# Editing a nanobody against a DUF427 protein

The target is a DUF427 domain-containing protein from Kordiimonas, possibly one domain of it: MPVKHNNETVNGPGYAKNPDHQVNCENVTIDIKVSAAGVLLSRAQNAILLTETGYSPQYYVPRSAINFDALKEISLSTYCPFKGQARYWAIKDDEEDTPVLWGYDDPYLEVKQLSACAAFYTDRVEFRVTE

The starting nanobody, numbered sequentially rather than by an antibody scheme: QVQLVETGGGLVQPGGSLKLSCAASGSLSDFGAIGWYRQAPGKQRELVATMDSGGRTNSEDSVKGRFTISRDNAKNTVYLQMNSLKPEDTAVYYCNALGYPGRTANYWGQGTQVTVSS

Co-folded model of the target and the binder:
């Protein structure tokens, strides 16, 4: 399905108030395996390593490498003035709807490559990284 | 540690109105979203309405047009205006504040009872 790219030429508005904030996206060749309760959620051979002021580094894996059949979108949204509007997924059978994955469909220019990727809560899934 | 305190619940007749308040002990700008969930006896807790830090709202279909979420950043308070109340809206209403993606912050209030009955 086509993705609406309204923000891809728009700088994050957060920089007006926080001009020293830094976000960096680096393409990395890395083997990532993600599972929960014996179900494979993702196997990826590349990712974006995102580093950002005030946060630990985060791996964003390509959405094409994510088993969305094992996940459900939940009615949760947050907004980051540096990245855009986030949406969330939970494990399909999780009655608590605990989010395990988030993504930005229309991220701002500085992080436009995140639109094709999503990131896991690594403390809520079995997340393994090998180089 | 952030505390969330709900007030404004009570007993109301069908068709009536209530306004719920959720006072946060910290700045609302520290969260990616804040909002309201509800849980009726014997049912799962469900989303009612949320507002992200940019002011975008999301609400369950059954309350659209009847419930309005708003906030006052100076008071660190979020509100749920509930109009045209129905017996099906009877539940405990919980305030929730969620950190930005990748943060573990997920705070819940203790809840306030809303009862819609003749």
């Amino acid at each position: 399905m086509p993705v609406k790219h309204n923000n891809e030429t728009v700088n994050g508005p957060g920089y007006a108030k926080n001009p020293d904030h830094q976000v960096n996206c680096e393409n990395v060749t890395i083997d990532i395996k993600v599972s929960a309760a014996g179900v494979l959620l993702s196997r990826a051979q590349n990712a974006i390593l995102l580093t950002e002021t005030g946060y630990s580094p985060q791996y964003y894996v390509p959405r094409s490498a994510i088993n969305f059949d094992a996940l459900k979108e939940i009615s949760l949204s947050t907004y980051c003035p540096f990245k855009g509007q986030a949406r969330y997924w939970a494990i399909k059978d999780d009655e608590e709807d605990t989010p395990v994955l988030w993504g930005y469909d229309d991220p701002y220019l500085e992080v436009k490559q995140l639109s094709a990727c999503a990131a896991f809560y690594t403390d809520r899934v079995e997340f393994r990284v090998t180089e | 540690q952030v505390q969330l305190v709900e007030t404004g619940g009570g007993l109301v007749q069908p068709g009536g109105s209530l306004k719920l308040s959720c006072a946060a002990s910290g700045s609302l700008s520290d969260f990616g979203a804040i909002g309201w969930y509800r849980q009726a006896p014997g049912k799962q807790r469900e989303l009612v309405a949320t507002m992200d830090s940019g002011g975008r709202t999301n609400s369950e279909d059954s309350v659209k047009g009847r419930f309005t979420i708003s906030r006052d950043n100076a008071k660190n308070t979020v509100y749920l205006q509930m109009n045209s109340l129905k017996p099906e809206d009877t539940a405990v209403y919980y305030c929730n504040a969620l950190g930005y993606p990748g943060r573990t912050a997920n705070y819940w209030g203790q809840g306030t009872q809303v009862t819609v009955s003749s």

All structures and outcomes here are computed predictions, plausible but untested by experiment.

Step 1. We change P to V at position 101, in CDR3, and this is predicted to be harmful. The proline rests against the target's aromatic Y88 and W102, whereas valine leaves the binder without a reliable placement. Both are nonpolar, so proline's ring shape or stiffness may be what counts.

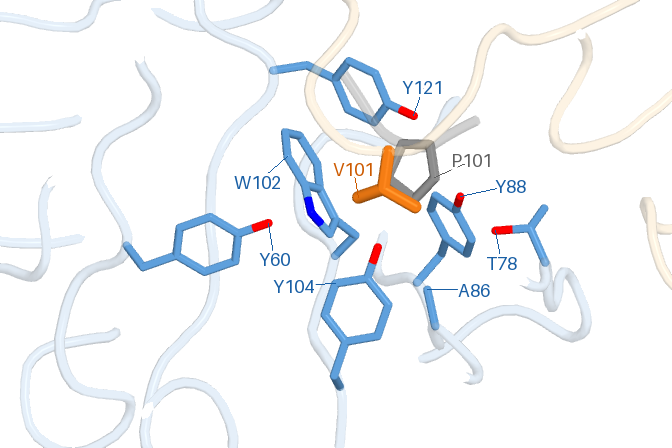
P to V at position 101, with the old side chain gray, the new one orange and target residues, including Y88 and W102, blue. These views use one predicted model apiece and draw its polar contacts as dashes; the description keeps to bonds found in a majority of the models.

Step 2. N to S at position 58, in CDR2, is predicted to be harmless, though no gain. The asparagine only grazes the target's S75, so there may be little to lose. The variant's pose is uncertain, however, and we keep asparagine.

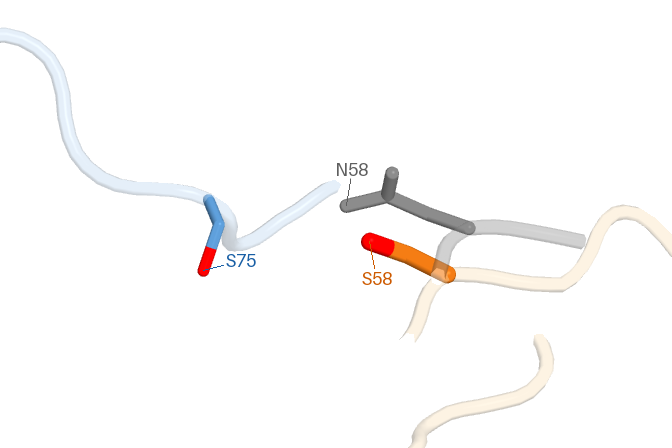
N to S at position 58, beside target S75.

Step 3. Also in CDR2, D to S at position 52 is predicted to be harmful. The aspartate lies against the target's T78 and Y79 and hydrogen-bonds to its Q85. Serine gives no dependable pose, perhaps because it is too short to supply that bond.

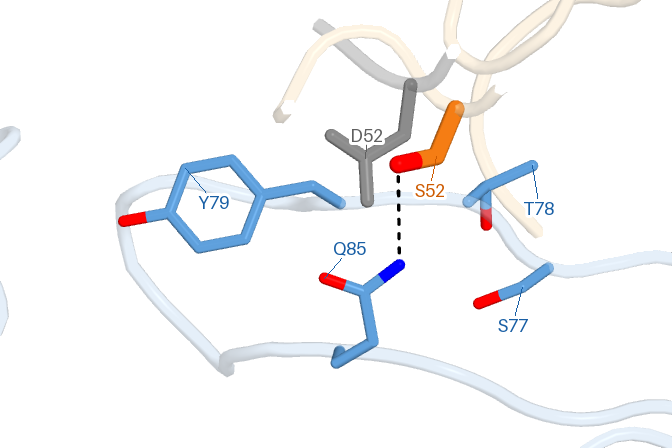
D to S at position 52, near target T78, Y79 and Q85.

Step 4. Back in CDR3, Y to M at position 100 is predicted to be neutral. Methionine keeps the tyrosine's contacts with target Y79 and C80 and also reaches target Y55. The aromatic ring seems dispensable, but with nothing gained, the starting sequence remains the best design so far.

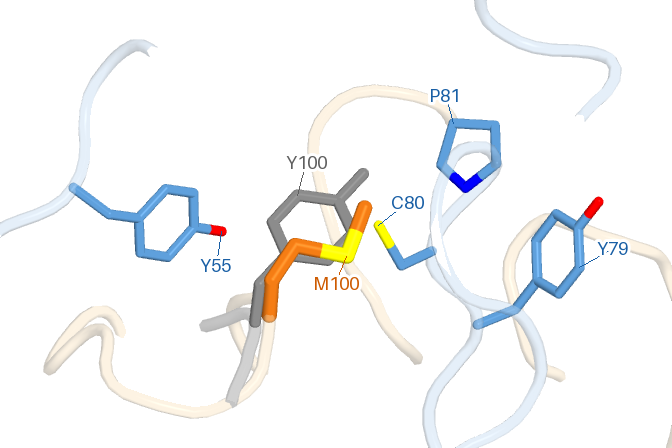
Y to M at position 100, near target Y55, Y79 and C80.

Step 5. Together, G to W at position 99 and P to V at position 101 are predicted to be harmful. Originally this CDR3 glycine brushes target T78 and the proline meets target Y88 and W102; now the pose is unresolved. Valine was a setback alone, so we cannot judge the tryptophan separately.

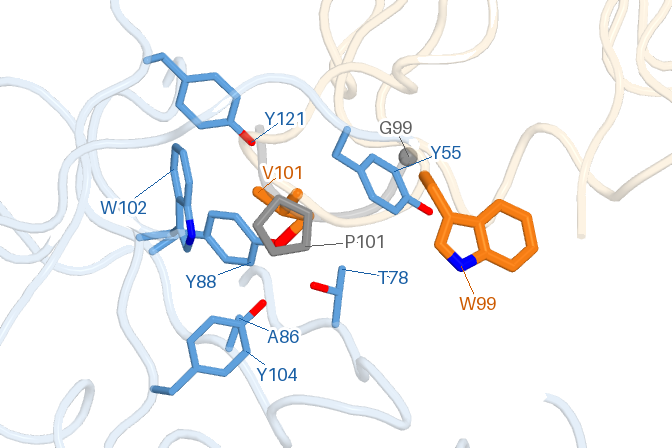
G to W at position 99 and P to V at position 101, near target T78, Y88 and W102.

Step 6. For G to N at position 54, in CDR2, the prediction is harmless. Glycine hardly reaches the target's Y79, while asparagine settles against it. The added contact brings no advantage, so glycine stays.

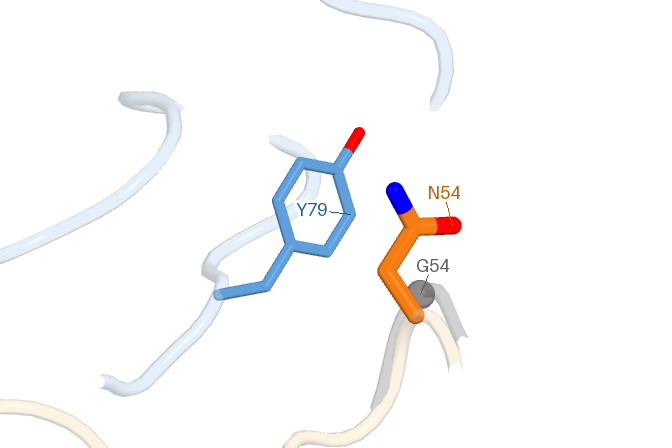
G to N at position 54, beside target Y79.

Step 7. D to G at position 52 is predicted to be harmful. This removes the side chain that meets target T78, Y79 and Q85, and no trustworthy pose emerges. Taken with serine, it suggests that this site needs aspartate's reach and hydrogen-bonding ability.

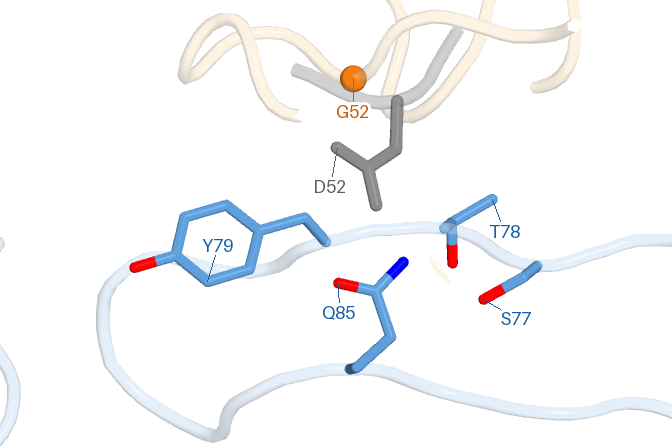
D to G at position 52, near target T78, Y79 and Q85.

Step 8. With Y to P at position 100, the predicted effect is harmful. Tyrosine lies along target Y79 and C80, but the proline variant cannot be placed with confidence. Since methionine was tolerated, proline's restricted backbone or missing amide hydrogen may be the trouble.

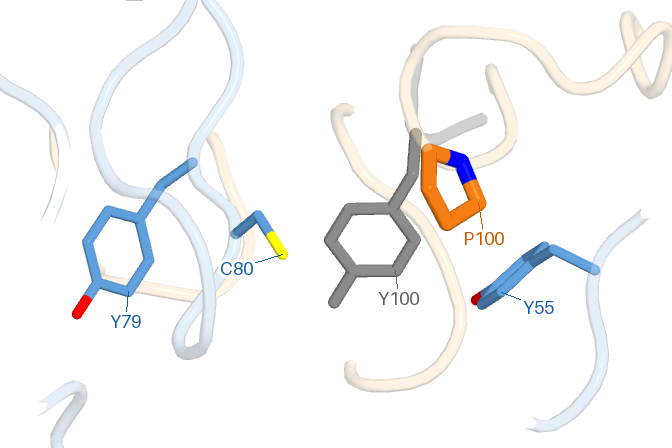
Y to P at position 100, near target Y79 and C80.

Step 9. L to F at position 98, in CDR3, is predicted to be helpful. Leucine contacts the target's L76, and phenylalanine extends that contact to the target's Y88 and P99. The broader ring probably covers this hydrophobic patch more fully. This becomes the best design so far.

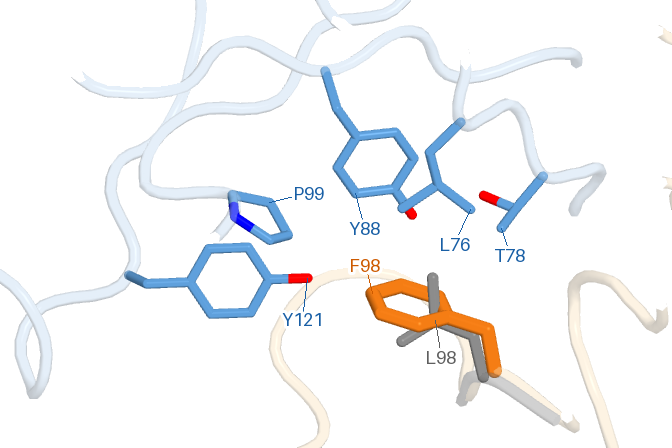
L to F at position 98, near target L76, Y88 and P99.

Step 10. On that background, P to D at position 101 is predicted to be harmful. Aspartate gives up proline's contacts with target Y88 and W102. It gains a salt bridge to target K83 and hydrogen bonds involving target Q58 and Y104, but sits near the target's negatively charged E52. The binder's G102 also loses its backbone hydrogen bond to target Y121. The polar gains apparently cannot cover these costs, so proline stays.

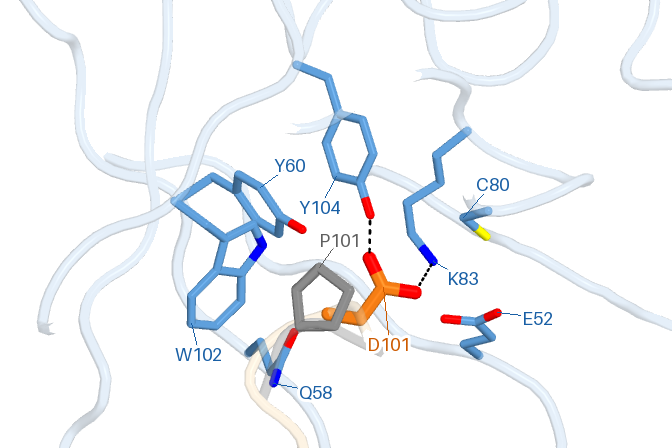
P to D at position 101, near target E52, Q58, K83, W102 and Y104.

Step 11. Y to G at position 100 is predicted to be very helpful. In the design carrying F98, the tyrosine only skims target Y79, C80, Y88 and Y121. Glycine's backbone takes over the hydrogen bond to target Y121 from the binder's G102. That exchange alone hardly explains so large a gain; shedding bulk may let the loop seat better. We carry glycine forward.

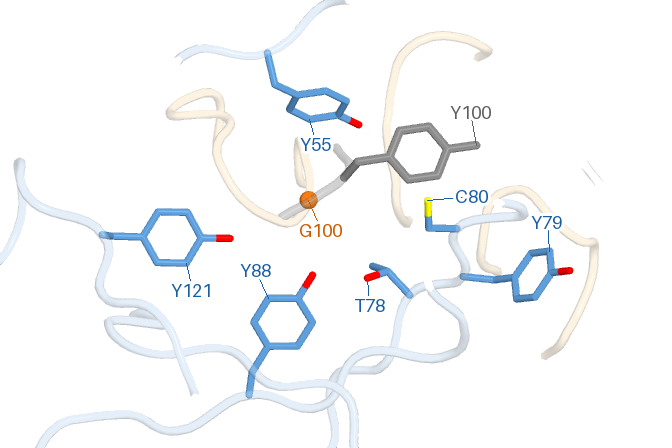
Y to G at position 100, near target Y79, C80, Y88 and Y121.

Step 12. R to N at position 56, in CDR2, with T to S at position 104, in CDR3, is predicted to be helpful. Arginine by now has only slight contact with target Q85, and asparagine is similarly marginal beside target Y79 and Q85. Serine keeps threonine's backbone hydrogen bond to target R124 and adds a bond to target D123. That may explain the gain, but neither edit is tested alone. Both enter the best design so far.

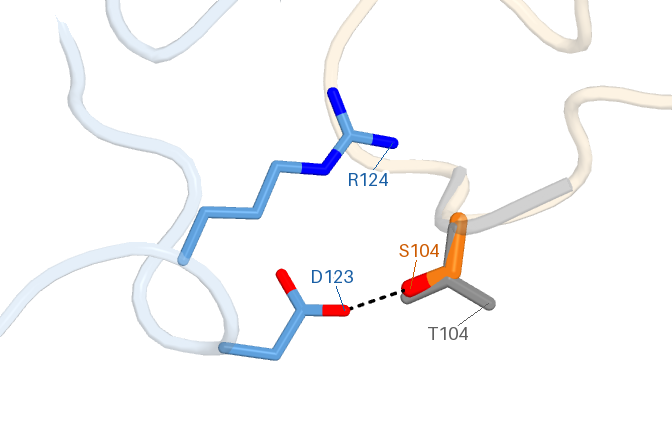
T to S at position 104, beside target D123 and R124.

Step 13. G to V at position 100 and G to Q at position 102 are jointly predicted to be very harmful. Beforehand, the binder's G100 bonds to target Y121, and its G102 lightly touches target Y55, Q58, W102 and Y121. Afterwards there is no credible pose. Either side chain might crowd CDR3 or restrict its bend, and we drop both.

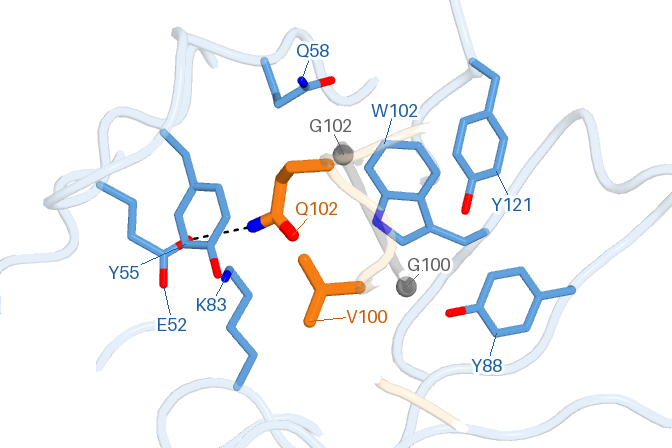
G to V at position 100 and G to Q at position 102, near target Y55, Q58, W102 and Y121.

Step 14. Pairing G to L at position 54 with R to H at position 103 is predicted to be harmful. Leucine firms up the faint contact with target Y79. In CDR3, histidine still meets target Y55 but lacks arginine's hydrogen bond to the backbone of target G54. The binder's S104 also loses its bond to target D123. These losses may outweigh the new packing, though we cannot assign them to one edit. Neither is kept.

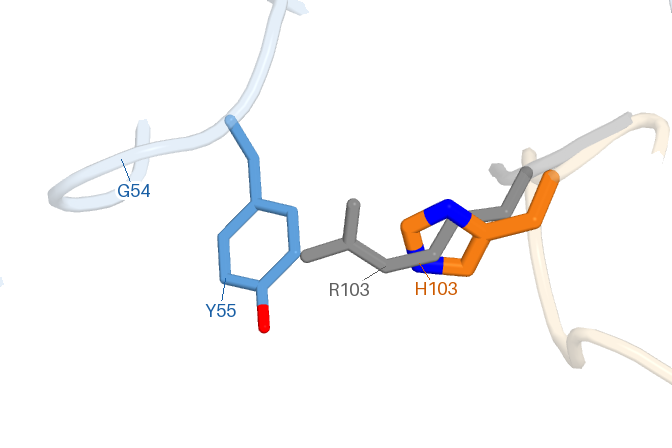
R to H at position 103, beside target G54 and Y55.

Step 15. G to F at position 54, together with P to W at position 101, is predicted to be very harmful. Phenylalanine reaches target Y79 and P81, where glycine had little contact. Tryptophan trades proline's packing against target Y88 and W102 for contact with target Y55 and hydrogen bonds involving target Y79 and Y88. Meanwhile, the binder's D52 loses hold of target T78, Y79 and Q85. One or both bulky rings may shift the interface, and neither stays.

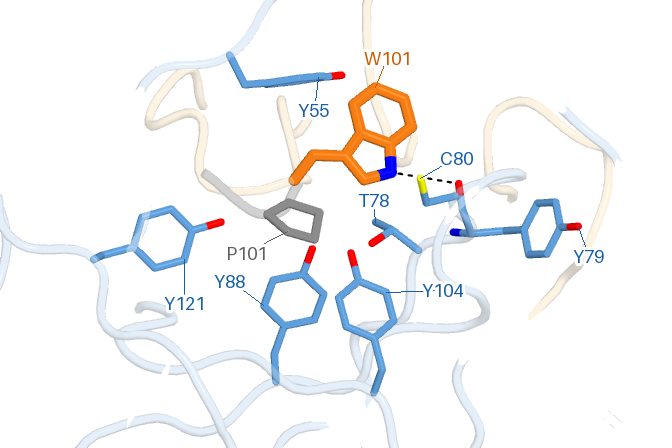
P to W at position 101, near target Y55, Y79 and Y88.

The best design overall comes from step 12, with N56, F98, G100 and S104. It is predicted to be far better than the start, and its interface is modelled with confidence.

Its sequence: QVQLVETGGGLVQPGGSLKLSCAASGSLSDFGAIGWYRQAPGKQRELVATMDSGGNTNSEDSVKGRFTISRDNAKNTVYLQMNSLKPEDTAVYYCNAFGGPGRSANYWGQGTQVTVSS

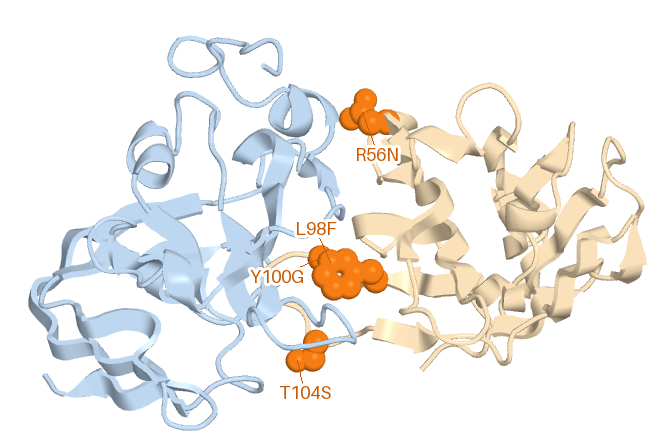
The final complex, with the target pale blue, the binder pale orange and side chains that differ from the start as orange spheres.

So what does this target want? In CDR3, the predictions favor an aromatic ring at position 98, against target L76, T78, Y88 and P99. They favor glycine at 100, its backbone bonded to target Y121, and proline at 101, against target Y88 and W102. With less direct evidence, they support a long hydrogen-bond donor at 103 for target G54, and a small hydroxyl side chain at 104 for target D123.

In CDR2, they favor aspartate at 52 for target T78, Y79 and Q85. The binder's S53 and N58 bond to the backbones of target Y79 and S75, respectively. Framework residues Q44, R45 and L47 meet target E95, E96 and S75, with R45 forming a salt bridge, though none was varied.

The predictions argue against shrinking binder position 52, putting proline at 100, replacing proline at 101, or enlarging both glycines at 100 and 102. Extra contact at binder position 54 never accompanies a predicted gain.